The target is a response regulator transcription factor from Rhodomicrobium.

Target sequence: MRLLVLDAPSSQRTPWISALKTDGFNFDRFNHLSDGKEAVAQMAYQMMLVDSRLPGGDAVGWLRDQRSVGVTTPFVLVTPAHDLEKRIRAFEYGADDCVIDTIDARELVAKVRAILRRAPMLKPGIVDAGNLRFDIEAREVSCASAMLALPRRELDILEHLMASFNRTVRRNFLETAAYGTFGEVCPNTIEVRMSRLRRALQQAGADVEIRTIRGVGYRLQPISSEQP

Starting minibinder sequence: SREYLRHNRQYYLNVRLRLQNSEGLSAEQVYRRGMRSLRVLRHMVEQQAEDMSPEDLRESRRFVRLLDRFIRRLYRQMRQ

All structures and binding changes described here are computed predictions, not laboratory measurements.

## Round 1: H7L and R9M

In the starting binder, the first parent, His7 lies against target Arg2, Asp28 and Met43 and hydrogen-bonds to Asp28, while binder Arg9 rests on target Phe182. H7L with R9M is predicted to make a far looser binder than the parent. No reliable bound structure emerges. Leucine cannot supply the side-chain hydrogen bond, a plausible cost, but either mutation could be responsible.

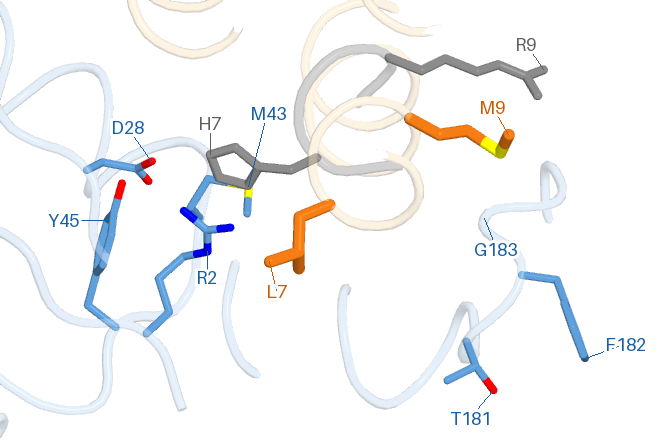
H7L and R9M near target Arg2, Asp28, Met43 and Phe182, with old side chains gray, new ones orange and target residues blue. The close-ups each come from a single predicted structure, whose polar contacts are dashed; the text counts only contacts that most of the models share.

## Round 2: E3H and H7N

E3H replaces a first-helix glutamate that grazes target Arg2 and Asn26, and H7N removes the ring bonded to target Asp28. In the model, the pair appears to disfavor binding strongly. Binder His3 contacts target Asn26, and binder Asn7 hydrogen-bonds to target Arg2 but no longer reaches Asp28 or Met43. Asparagine may be too small to span this site.

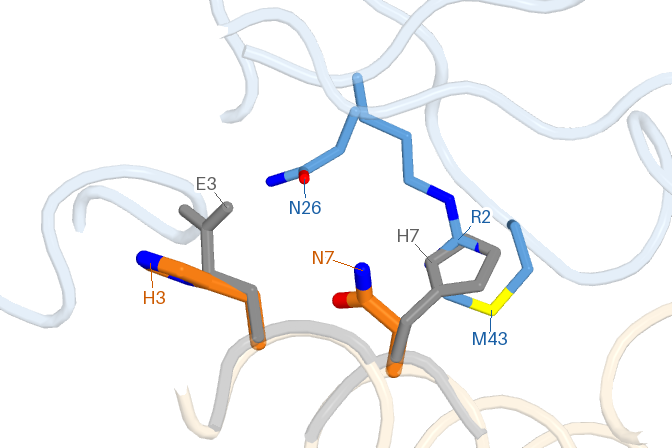
H7N and E3H beside target Arg2, Asn26 and Met43, with the parent overlaid on the new pose.

## Round 3: R39H and H43V

On the binder's second helix, Arg39 forms a salt bridge with target Asp35, and His43 meets target Phe30 and hydrogen-bonds to the backbone of target Arg29. The main finding for R39H with H43V is a greatly weakened predicted interaction. The variant cannot be placed with confidence. Histidine, shorter than arginine and mostly neutral, probably forfeits the salt bridge, although the valine may also contribute.

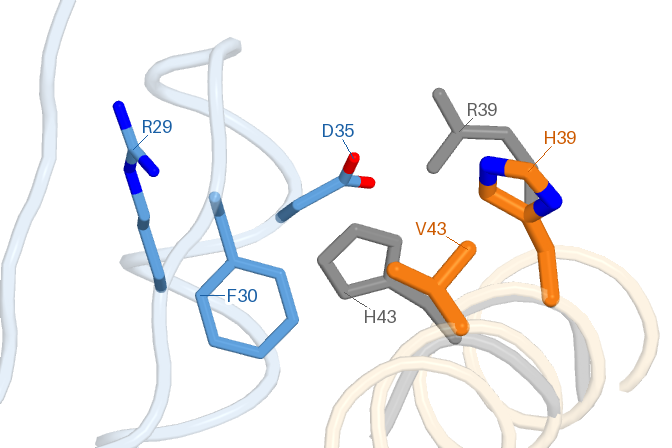
H43V and R39H overlaid on the parent's pose, with target Arg29, Phe30 and Asp35.

## Round 4: R6L and Y11F

Binder Arg6 has no stable target contact, whereas binder Tyr11 hydrogen-bonds to target Glu38 and lies against Gln42 and Met43. With R6L and Y11F, predicted affinity is essentially flat, and the parent is kept. Leu6 remains uninvolved, and Phe11 preserves the packing without the hydrogen bond, suggesting that the ring matters more than its hydroxyl.

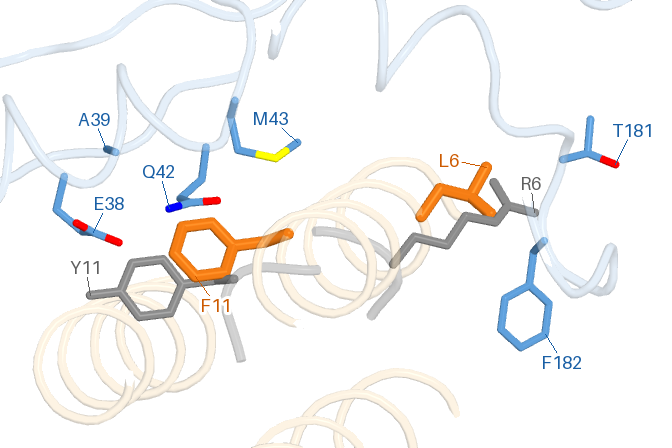
Y11F and R6L with target Glu38, Gln42, Met43 and Phe182.

## Round 5: R6E and Y11F

R6E reverses the charge of the uninvolved binder Arg6, and Y11F again removes the hydroxyl bonded to target Glu38. The modelled binder is neither appreciably tighter nor looser, so the parent stays. Glu6 finds no lasting partner, and Phe11 still rests on target Gln42 and Met43. Position 6 seems indifferent to charge, probably because it lies outside the interface.

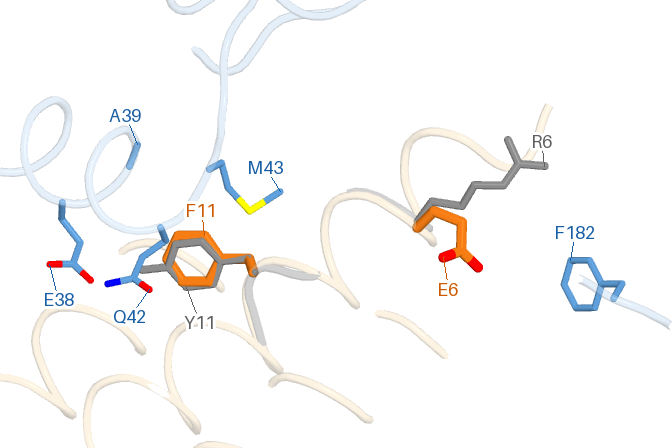
Y11F and R6E near target Glu38, Gln42 and Met43, with the parent overlaid on the new pose.

## Round 6: Q10Y and N14D

Binder Gln10 contacts target Met43, and binder Asn14, a helical turn away, hydrogen-bonds to the backbone of target Gln42. Taken together, Q10Y and N14D appear to disfavor predicted binding heavily. No dependable pose results. Aspartate lacks asparagine's hydrogen-bond donor and tyrosine may crowd the site, but these effects cannot be separated.

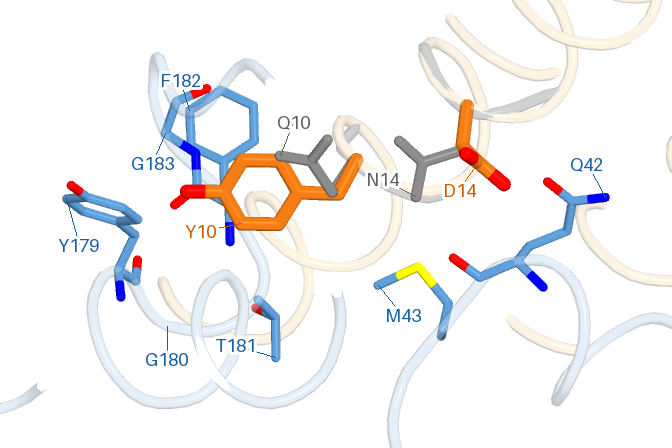
Q10Y and N14D overlaid on the parent's pose, near target Gln42, Met43 and Phe182.

## Round 7: Q10L and D51S

Q10L changes the glutamine lying on target Met43, and D51S removes a second-helix aspartate paired with target Lys21. The key result is that the modelled interaction weakens severely. The binder's placement is uncertain. Serine cannot form the salt bridge, which may explain the decline, as may the branched, nonpolar leucine.

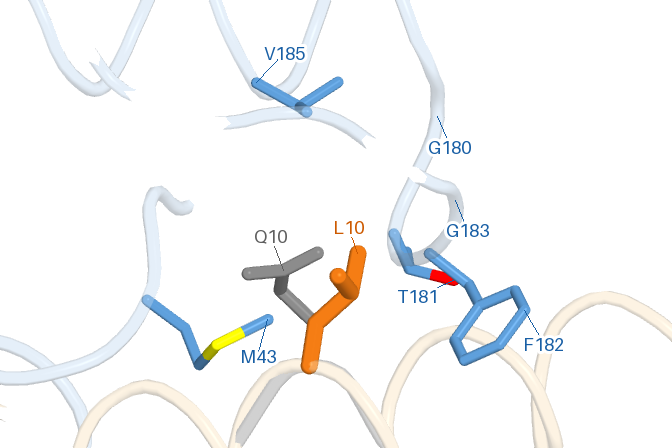
Q10L overlaid on the parent's pose, with target Met43, Thr181 and Phe182.

## Round 8: E3Y and R9F

E3Y and R9F put aromatic rings in place of binder Glu3, which skims target Arg2 and Asn26, and binder Arg9, which meets target Phe182. Predicted affinity is sharply down. Tyr3 settles against Arg2 and Asn26, Phe9 retains Phe182, and binder Tyr11 loses its hydrogen bond to target Glu38. That bond seemed dispensable in rounds 4 and 5, so the contacts do not explain the drop.

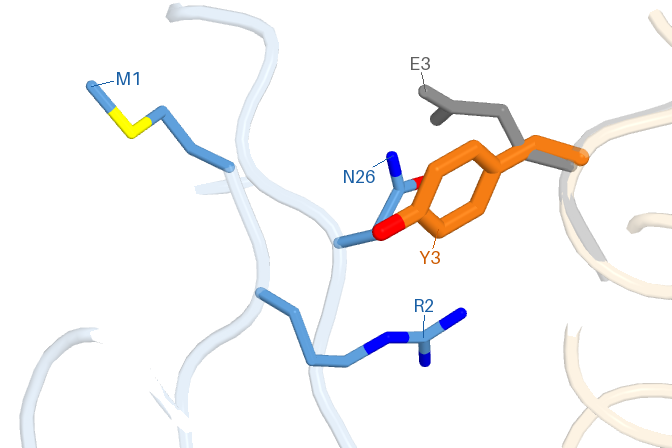
E3Y beside target Met1, Arg2 and Asn26, with the parent overlaid on the new pose.

## Round 9: R9N and M44K

R9N shortens the side chain touching target Phe182, and M44K replaces a second-helix methionine lying across target Asp28 and Phe30. The pair likely makes the binder much looser than the parent, according to the model. No trustworthy complex is obtained. Burying a charge against Phe30 could be costly despite the nearby Asp28, and losing Arg9 may add to this.

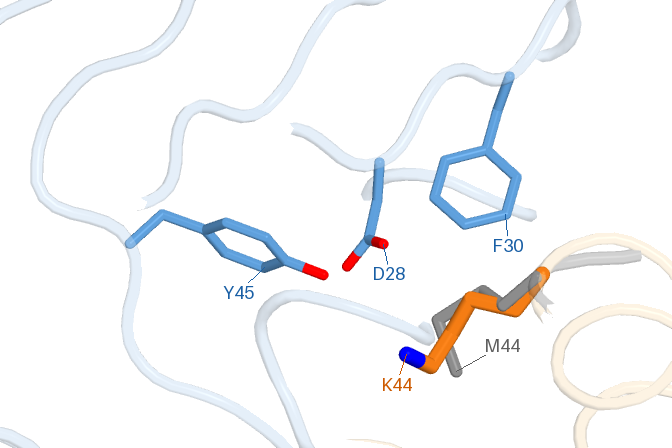
M44K overlaid on the parent's pose, with target Asp28, Phe30 and Tyr45.

## Round 10: S37Y and V40D

Binder Ser37 hydrogen-bonds to target Glu38, and binder Val40 sits among target Phe30, Asp35 and Glu38. Jointly, S37Y and V40D appear highly unfavorable for computed binding. The model settles on no clear pose. An aspartate between acidic target residues is probably repelled, and tyrosine may be too bulky for position 37.

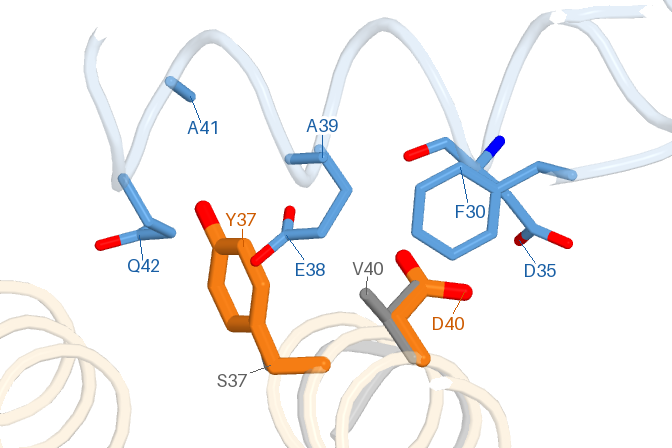
V40D and S37Y overlaid on the parent's pose, with target Phe30, Asp35 and Glu38.

## Round 11: R9F and Q10M

R9F and Q10M alter first-helix neighbours that touch target Phe182 and Met43, respectively. Their net effect is to weaken the predicted interaction. Binder Phe9 now contacts target Thr176, while binder Met10 keeps target Met43 and adds His160. Leaving Phe182 is at best a partial explanation, since round 8 retains that contact and fares worse.

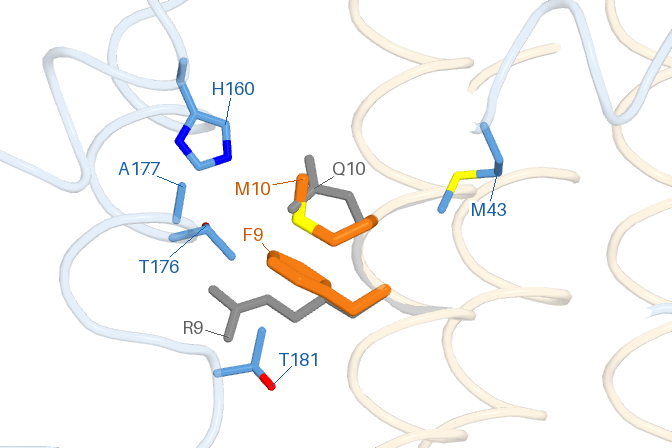
R9F and Q10M near target Met43, His160 and Thr176, with the parent overlaid on the new pose.

## Round 12: H7W and Q47N

H7W enlarges the ring that contacts target Arg2, Asp28 and Met43. Q47N shortens a second-helix glutamine that leans on target Arg29 and hydrogen-bonds to its backbone. Predicted affinity is up, and this variant becomes the parent. Trp7 keeps the Asp28 hydrogen bond and the packing against Arg2 and Met43, and also reaches target Tyr45, whereas Asn47 only brushes Arg29. The indole, combining a donor with a broader surface, is the likelier source of the gain, though it is not tested alone.

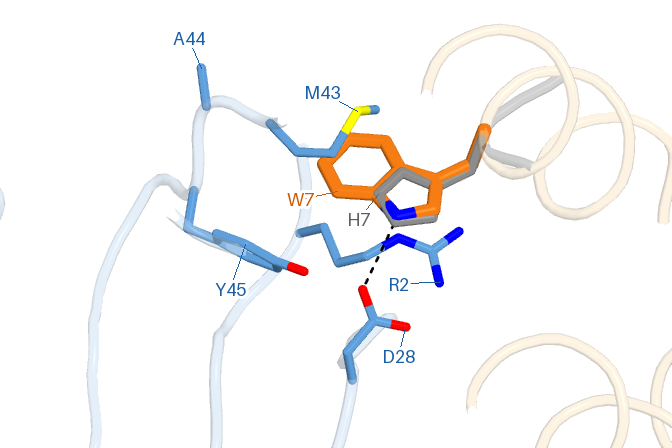
H7W among target Arg2, Asp28, Met43 and Tyr45, with the previous parent overlaid on the new pose.

## Round 13: V15S and R39E

Binder Val15 rests on target Gln42, and binder Arg39 pairs with target Asp35. V15S with R39E is expected to give a far looser binder than the new parent. Ser15 makes a backbone hydrogen bond with Gln42, but Glu39 has no lasting contact. The pose moves, and binder Tyr11 and Gln48 lose their hydrogen bonds to target Glu38 and Asp28, while binder Arg18 no longer lies against Gln42. Repulsion between Glu39 and Asp35 is a plausible cause, and round 3 likewise points to a role for the salt bridge.

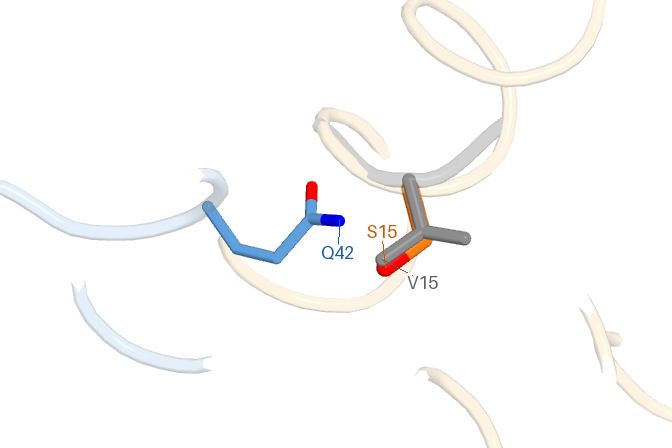
V15S beside target Gln42, with the parent overlaid on the new pose.

## Round 14: Q20E and H43I

Binder Gln20 has no persistent target contact, while binder His43 engages target Phe30 and the Arg29 backbone. As a pair, Q20E and H43I appear to favor binding in the model, and both are carried forward. Glu20 reaches target Arg170, and Ile43 lies on Phe30 without histidine's hydrogen bond.

The binder also repositions. Its Arg18 and Asn47 gain hydrogen bonds to the backbones of target Ala41 and Arg29, and its Val40 picks up target Ala39. Target Glu38 loses its hydrogen bond with binder Tyr11 and its salt bridge with Arg18. Nonpolar packing on Phe30, attraction to Arg170 or the new seating could each account for the gain.

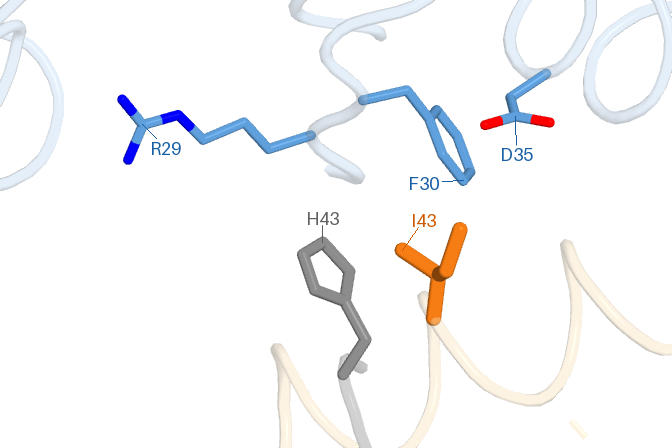
H43I with target Arg29, Phe30 and Asp35.

## Round 15: W7M and D51N

W7M removes the indole that spans target Arg2, Met43 and Tyr45 and bonds to Asp28, and D51N neutralizes the partner of target Lys21. The central observation is a much weaker predicted interaction. Met7 keeps only Arg2 and Met43, and Asn51 scarcely reaches Lys21. In the altered pose, binder Tyr4 and Gln10 lose their packing against target Arg2 and Met43. Loss of the Asp28 hydrogen bond and of the salt bridge may both matter, consistent with rounds 1, 2 and 7.

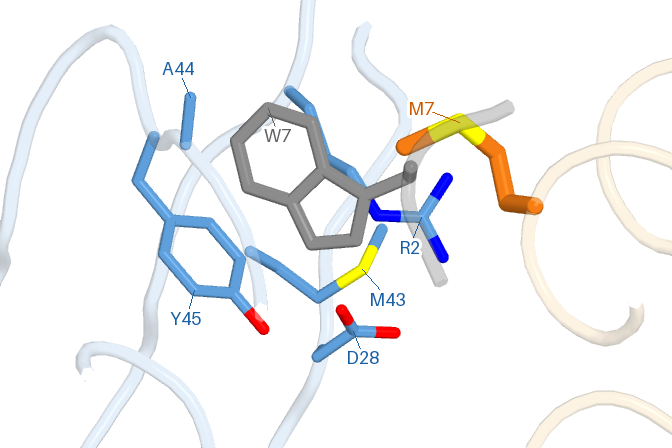
W7M with target Arg2, Asp28, Met43 and Tyr45.

## Round 16: Y4N and S37A

In the parent, Tyr4 lies against target Arg2, and Ser37 hydrogen-bonds to target Glu38. With Y4N and S37A, predicted affinity goes up, and both mutations are kept. The pose adjusts, with Asn4 hydrogen-bonding to Arg2 and Ala37 resting against Glu38. A compact polar partner may suit Arg2, and alanine may fit closely against the target helix, but neither contribution is isolated.

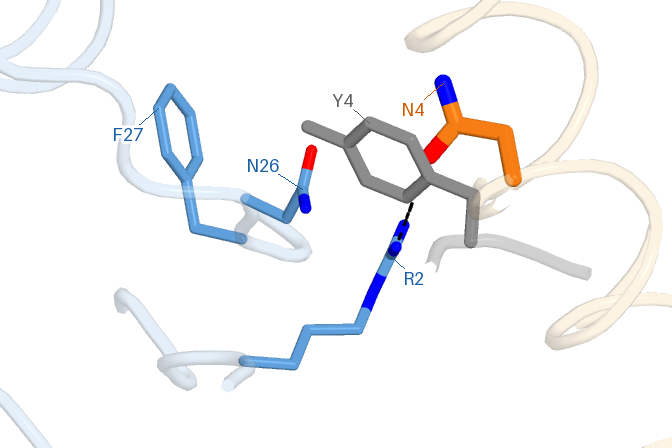
Y4N with target Arg2, Asn26 and Phe27.

## Resulting design and target preferences

The best design is the round 16 variant, carrying Y4N, H7W, Q20E, S37A, H43I and Q47N. It is predicted to bind far better than the starting binder, and its interface is modelled with confidence.

Final sequence: SRENLRWNRQYYLNVRLRLENSEGLSAEQVYRRGMRALRVLRIMVENQAEDMSPEDLRESRRFVRLLDRFIRRLYRQMRQ

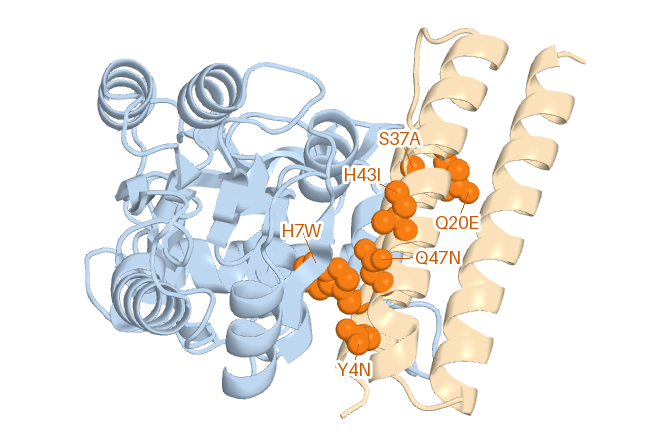
The whole final complex, with the target pale blue, the binder pale orange and side chains that differ from the start as orange spheres.

Because mutations come in pairs, preferences at single positions are inferences. On the binder's first helix, the predictions favor a large aromatic donor at position 7, bonding to target Asp28 and covering Arg2, Met43 and Tyr45. They also favor a small amide at 4 for target Arg2, and accept tyrosine or phenylalanine at 11 against target Gln42 and Met43. Binder Arg9 and Gln10 are best retained against target Phe182 and Met43, while binder Asn14, Val15 and Arg18 surround target Gln42. Glutamate at 20 may help, and position 6 is permissive.

On the second helix, the predictions favor nonpolar Val40, Ile43 and Met44 around target Phe30, a small residue at 37, and salt bridges from Arg39 to target Asp35 and from Asp51 to target Lys21. Amides at 47 and 48 supply hydrogen bonds to the target's Arg29 backbone and Asp28. The changes to avoid, by these predictions, are placing charge at 40 or 44, breaking either salt bridge, and giving up the hydrogen-bonding ring at 7.